# Reading a binding site on YabP

A phenylalanine lies on a strand of our target, the sporulation protein YabP from Eubacteriales, in a site that mixes greasy side chains with several acidic ones. We follow a 71-residue minibinder against it. All structures and binding effects here are computed, and none of the binders has been made or assayed.

Target sequence: MDDIKAAKTKPHSINLEGREKLYITGITDVDSFNDTTVIVGTQMGELVIKGEELSISNLDVENGDVMIKGLIHSMVYESKAVNKSEKGFFKSLFK

Starting binder: SEEERRRRRARRFAERSLRFARELLETNPRSALQLYRLIANVGDEVVLEVLAEPDPDDPPEFKEALREVLQ

The phenylalanine is the target's Phe33. The binder meets the site with helices 1 and 2, and its Arg9, Arg12, Arg16 and Arg30 start out in salt bridges with target acids. Substitutions are always in the binder, and each mutant is made from and compared with the reference, the best design so far.

## 1. S31D+Q34A

On helix 2, Ser31 hydrogen-bonds to the backbone of the target's Leu59 and Val61, and Gln34 rests against Val61. What happens if the first becomes acidic and the second shrinks?

Result: Predicted affinity falls, and the reference stays. The mutant cannot be placed reliably on the target. A carboxylate near the target's Asp60 and Glu62 may be repelled, and alanine offers Val61 less surface, but we cannot separate these effects.

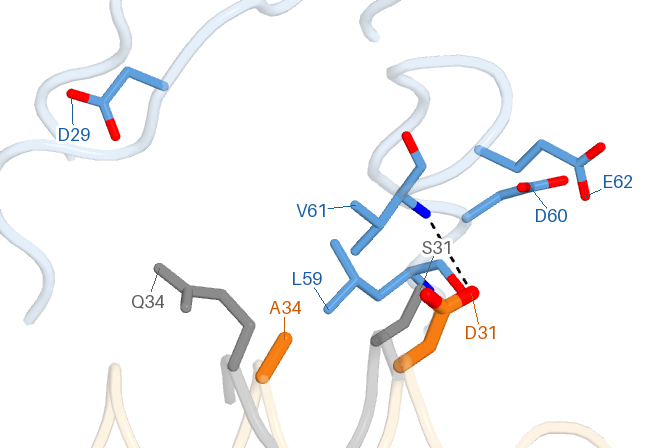
S31D+Q34A near the target's Leu59, Asp60 and Val61, with old side chains gray, new ones orange and target residues blue. Throughout, dashed lines are the polar contacts of just the one model drawn; the text counts only contacts that most of the models share.

## 2. F13I

Phe13, on helix 1, lies against the target's Phe33, Asn34 and Asp35. Can another hydrophobic side chain stand in for it?

Result: The mutant is far inferior by the score and is dropped. No dependable binding arrangement emerges. Isoleucine is shorter and branches beside the backbone, so it probably cannot cover what the flat ring does.

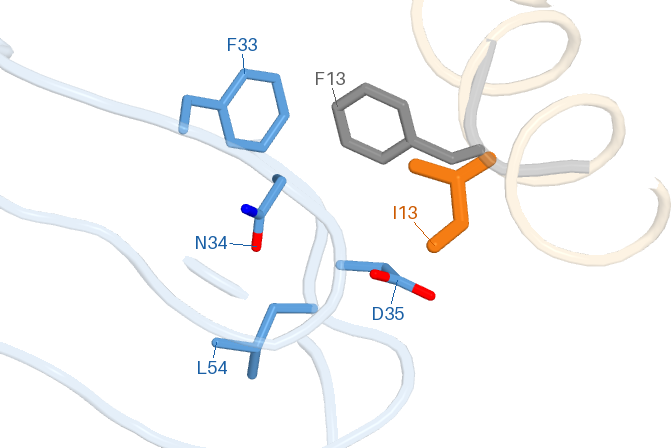
F13I laid onto the earlier design's pose, beside the target's Phe33, Asn34 and Asp35.

## 3. S17Q+F20E

Further along helix 1, Ser17 only grazes the target's Phe33, while Phe20 covers Ile56, Ser57 and Asn58. What follows from lengthening the serine and trading the ring for an acid?

Result: Predicted affinity rises, and this mutant becomes the reference. Gln17 reaches the target's Phe33, Ser55 and Ile56 and hydrogen-bonds to the Ile56 backbone. Glu20 forms a hydrogen bond with Ser57 and a salt bridge with Lys69. The binder's Leu38 and Val42 also meet Phe33, though its Ser31 no longer nestles against Leu59. Both new side chains find polar partners, so either or both could be responsible.

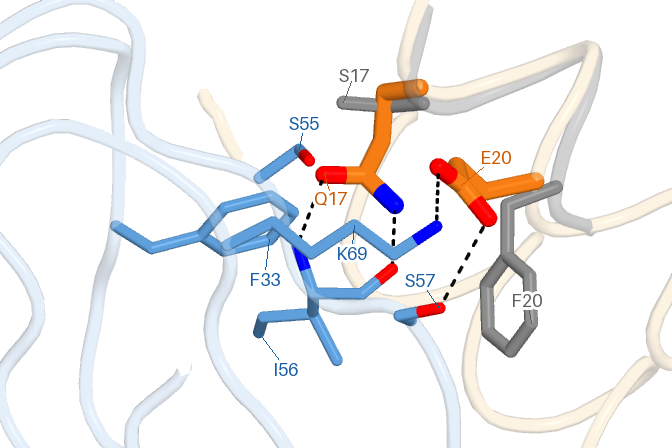
S17Q+F20E with the old binder laid onto the new pose, near the target's Phe33, Ile56, Ser57 and Lys69.

## 4. F13L

The binder's Phe13 still spans the target's Phe33, Asn34 and Asp35. How does leucine, which branches farther from the backbone than isoleucine, fare here?

Result: Predicted affinity falls sharply, so phenylalanine stays. Leu13 touches only Asp35. Hydrophobicity alone seems insufficient, and the ring's breadth is probably what brings Phe33 and Asn34 within reach.

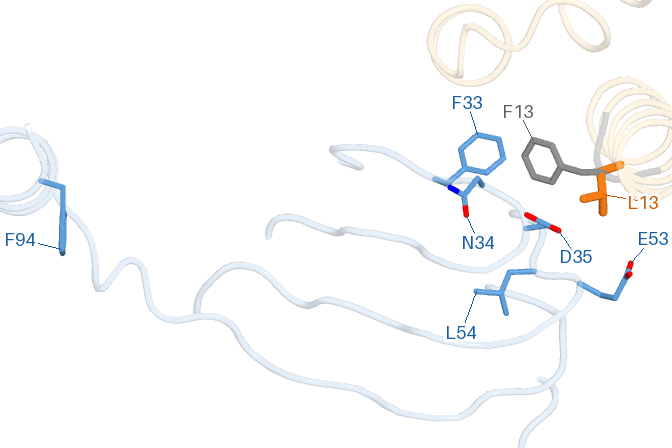
F13L beside the target's Phe33, Asn34 and Asp35.

## 5. Q17N

Gln17 contacts the target's Phe33, Ser55 and Ile56 and bonds to the Ile56 backbone. Suppose we keep the amide but remove one methylene?

Result: By the score the mutant is inferior, and Gln17 is retained. Asn17 preserves the hydrogen bond but stops packing against Ile56. Elsewhere, the binder's Val42 loses Phe33 and its Arg30 gains Val61. Glutamine's length apparently lets it bond and pack at once.

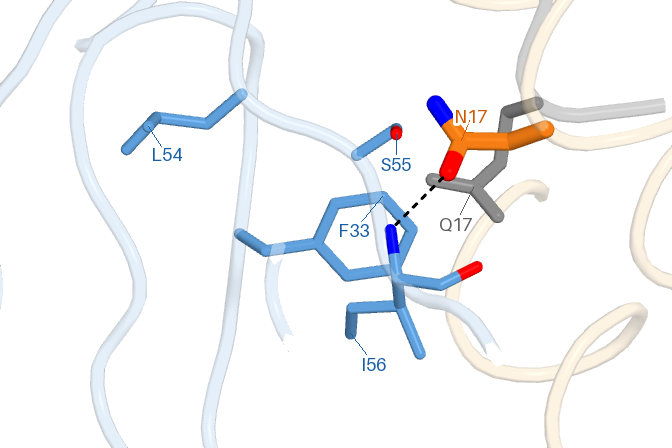
Q17N next to the target's Phe33, Ser55 and Ile56.

## 6. F62L

The binder's Phe62, on helix 4, has no lasting contact with the target. Does replacing its ring matter?

Result: Predicted affinity is essentially unchanged, and the reference stands. Leu62 also stays clear of the target, which likely explains why the swap is tolerated here and costly at position 13.

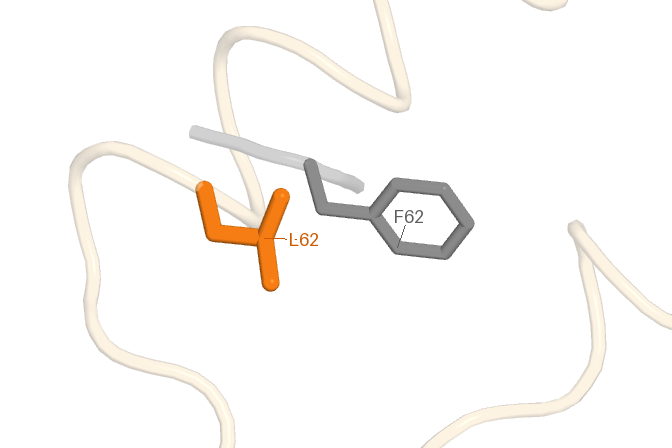
F62L, with no target residue near enough to be drawn.

## 7. S31N

Ser31 hydrogen-bonds to the backbone of the target's Leu59 and Val61. What would a larger, neutral amide do?

Result: This mutant is superior by the score and takes over as the reference. Asn31 hydrogen-bonds to the target's Asn58 and sits against Leu59 and Asp60. Around it, the binder's Gln34 now bonds to the Val61 backbone, Leu24 meets Asn58 and Leu38 meets Leu59, while Glu20 gives up its bond to Ser57. The gain plausibly comes from a closer fit along this whole stretch.

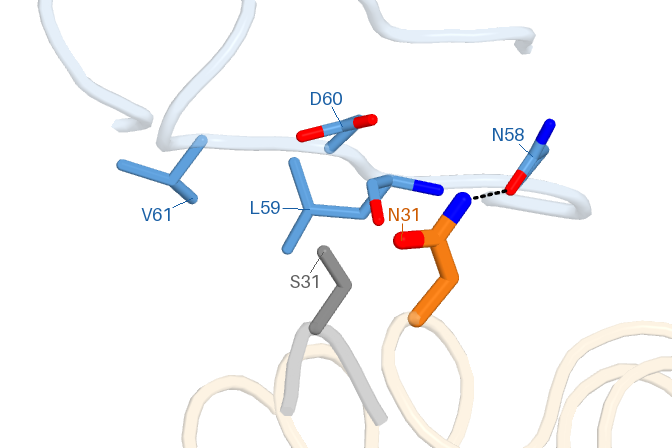
S31N among the target's Asn58, Leu59, Asp60 and Val61.

## 8. E20R+N31D

Glu20 lies by the target's Ser57 and pairs with Lys69, and Asn31 bonds to Asn58 while touching Leu59 and Asp60. What if we reverse the charge of the first and give the second a negative one?

Result: Predicted affinity falls steeply, and neither substitution is kept. The mutant has no trustworthy docked position. Arginine would face Lys69 and aspartate would face Asp60, so like charges may repel at both places, though this pair cannot apportion the blame.

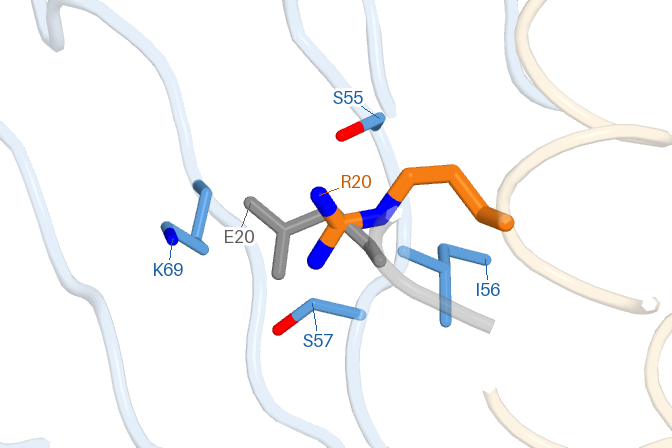
The E20R substitution of this mutant, near the target's Ser57 and Lys69.

## 9. V42A

Val42, on helix 2, touches the target's Phe33. What happens when we trim it to a methyl group?

Result: The score is about level, so we keep the reference. Ala42 still touches Phe33, suggesting that valine's extra bulk adds little.

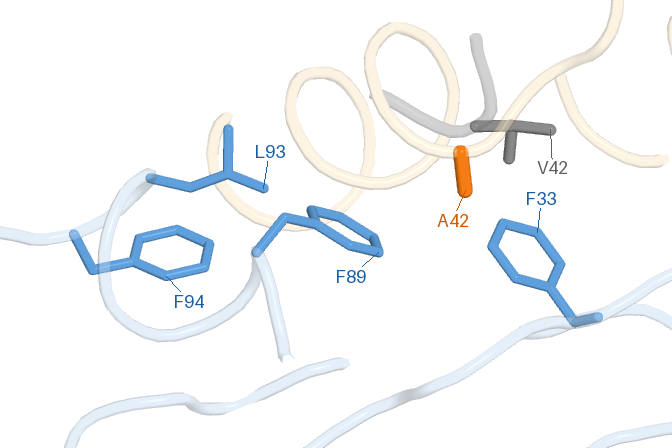
V42A beside the target's Phe33, with Phe89, Leu93 and Phe94 also drawn.

## 10. Q17I

Gln17 fits against the target's Phe33, Ser55 and Ile56, with its hydrogen bond to the Ile56 backbone. Would a purely hydrophobic side chain suit these neighbours?

Result: The mutant proves far inferior by the score and is set aside. Its placement on the target is uncertain. Isoleucine has no side-chain group for the hydrogen bond and lacks glutamine's reach, and both shortcomings probably count.

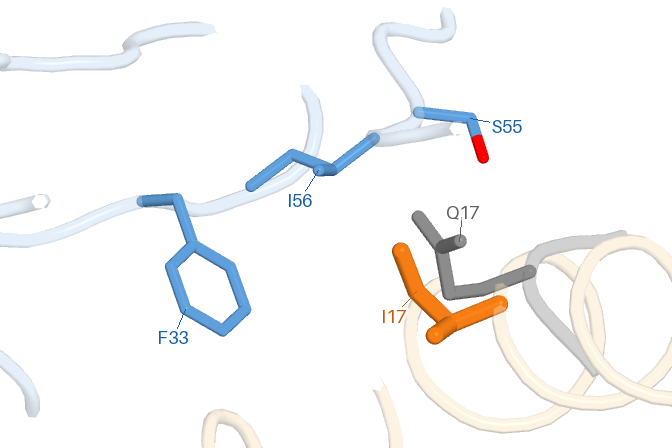
Q17I near the target's Phe33, Ser55 and Ile56.

## 11. V42N

The binder's Val42 rests on the target's Phe33. How about a polar side chain of similar size?

Result: Predicted affinity rises markedly, giving us a new reference. Asn42 touches Phe33, just as valine and alanine do, and gains no clear hydrogen bond to the target. The contacts do not explain this improvement.

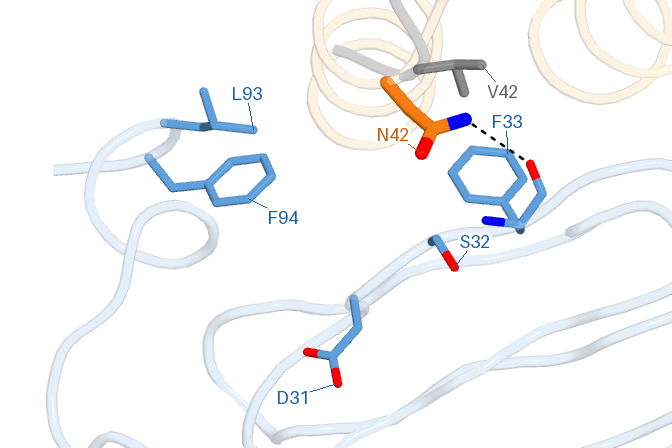
V42N near the target's Asp31, Ser32 and Phe33.

## 12. F13L

With Asn31 and Asn42 in the binder, Phe13 continues to cover the target's Phe33, Asn34 and Asp35. How does leucine do in this setting?

Result: Again there is a large fall in predicted affinity, and Phe13 remains. Leu13 reaches Asp35 alone. The same loss in two backgrounds strengthens the inference that this patch needs the ring.

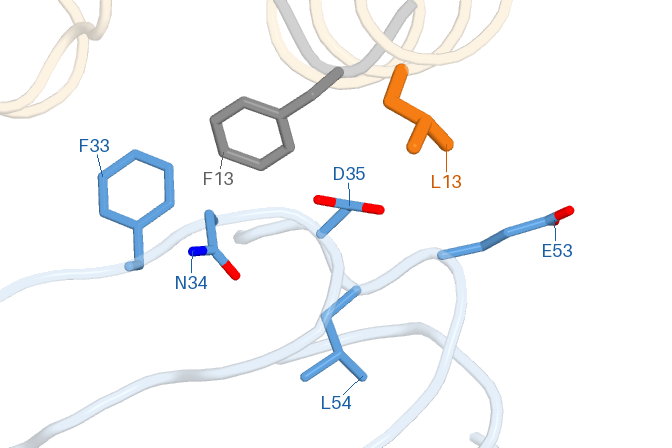
F13L shown with the target's Phe33, Asn34, Asp35 and Glu53.

## 13. N42Y

Asn42 contacts the target's Phe33. What does a large aromatic side chain with a hydroxyl bring?

Result: The mutant is inferior by the score, so Asn42 stays. Yet Tyr42 keeps Phe33, touches the target's Asp31 and hydrogen-bonds to the backbone of its Val30. The ring may be awkward to accommodate, but the contacts give no clear reason. Adding interactions does not guarantee a better design.

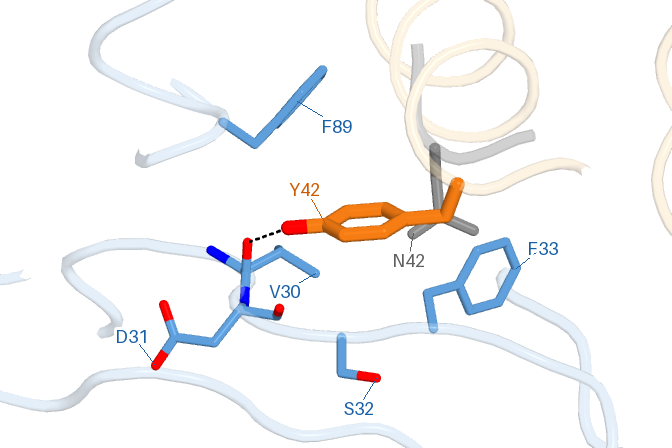
N42Y by the target's Val30, Asp31 and Phe33.

## 14. R9K+Q17N

Arg9, on helix 1, forms a salt bridge with the target's Asp35, and Gln17 contacts Phe33, Ser55 and Ile56. What do two conservative shortenings do together?

Result: Predicted affinity falls a long way, and the reference holds. Lys9 scarcely reaches Asp35, and Asn17 again keeps its hydrogen bond without packing against Ile56. The binder's Arg16 picks up Asp35 and the Leu54 backbone, evidently without making up the loss. Q17N alone cost less in an earlier reference, which hints that lysine adds to the damage, but R9K is never tested by itself.

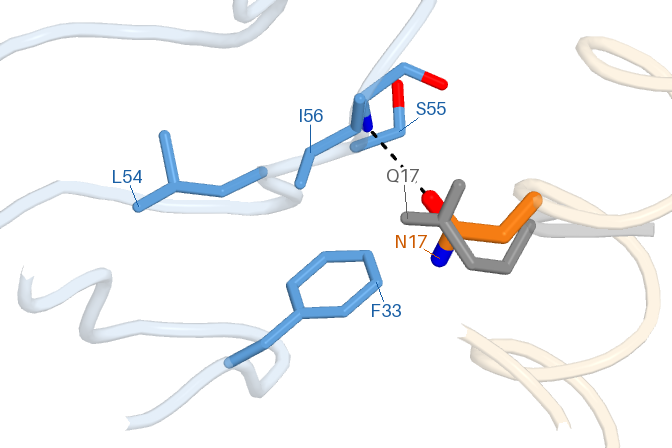
The Q17N substitution of this mutant, beside the target's Phe33, Ser55 and Ile56.

## 15. N31D

Asn31 bonds to the target's Asn58 and lies against Leu59 and Asp60. Aspartate has nearly the same shape, so how much does charge matter?

Result: By the score this mutant is far inferior, and we keep Asn31. The binder's Asp31 still touches Leu59 and Asp60, but it loses the Asn58 bond and brings a negative charge close to Asp60. The binder's Gln34 also loses its bond to Val61. Repulsion and the loss of an amide donor are the likely causes, and this substitution could by itself account for the fall in mutant 8.

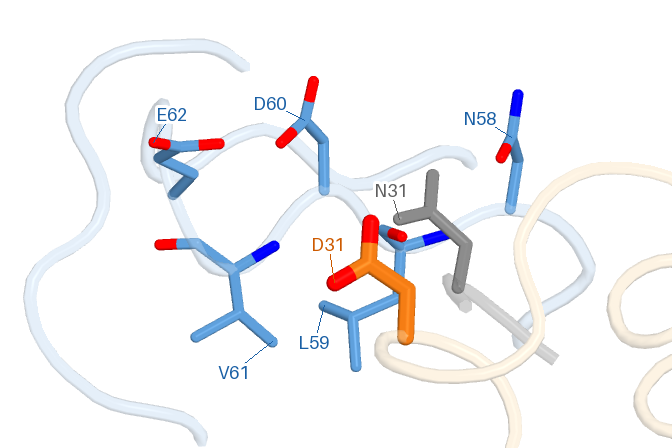
N31D near the target's Asn58, Asp60 and Glu62.

## 16. R16L

Arg16, on helix 1, lies along the target's Glu53 and Ser55. Can an uncharged, shorter side chain fill that space?

Result: Predicted affinity falls, leaving the reference in place. Leu16 keeps Ser55 but loses Glu53. Arginine's length, and perhaps its positive charge near an acid, seems the better match.

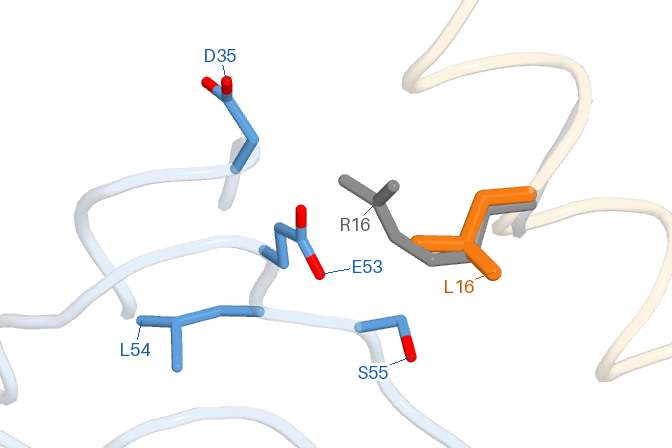
R16L beside the target's Glu53 and Ser55.

## What this target asks of a binder

The best design is mutant 11, which carries S17Q+F20E+S31N+V42N. It is far superior to the start by the score, and its interface is predicted with confidence.

Final binder: SEEERRRRRARRFAERQLREARELLETNPRNALQLYRLIANNGDEVVLEVLAEPDPDDPPEFKEALREVLQ

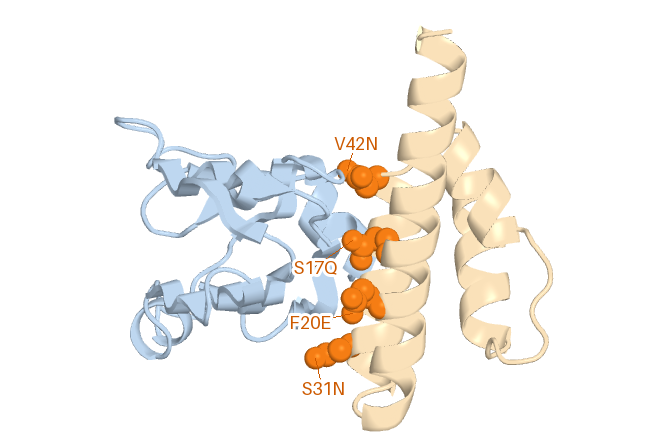
The final complex, with the target pale blue, the binder pale orange and the side chains that differ from the start as orange spheres.

On helix 1, the predictions favor an aromatic ring at position 13 over the target's Phe33 to Asp35, and a long amide at 17 that both packs against Ile56 and bonds to its backbone. They favor arginine at 16 beside Glu53. Arg9 facing Asp35 and Glu20 facing Lys69 also look worth keeping, though these positions were changed only in pairs.

On helix 2, they favor a neutral amide at 31 to bond with the target's Asn58, and asparagine at 42 beside Phe33, for reasons that remain unclear. The binder's Arg30 and Gln34 engage the target's Glu62 and Val61, while its Leu35, Leu38 and Ile39 supply hydrophobic packing whose importance is untested.

The predictions argue against leucine or isoleucine at 13, shorter side chains at 16 and 17, tyrosine in place of Asn42, and a negative charge at 31, next to the target's Asp60.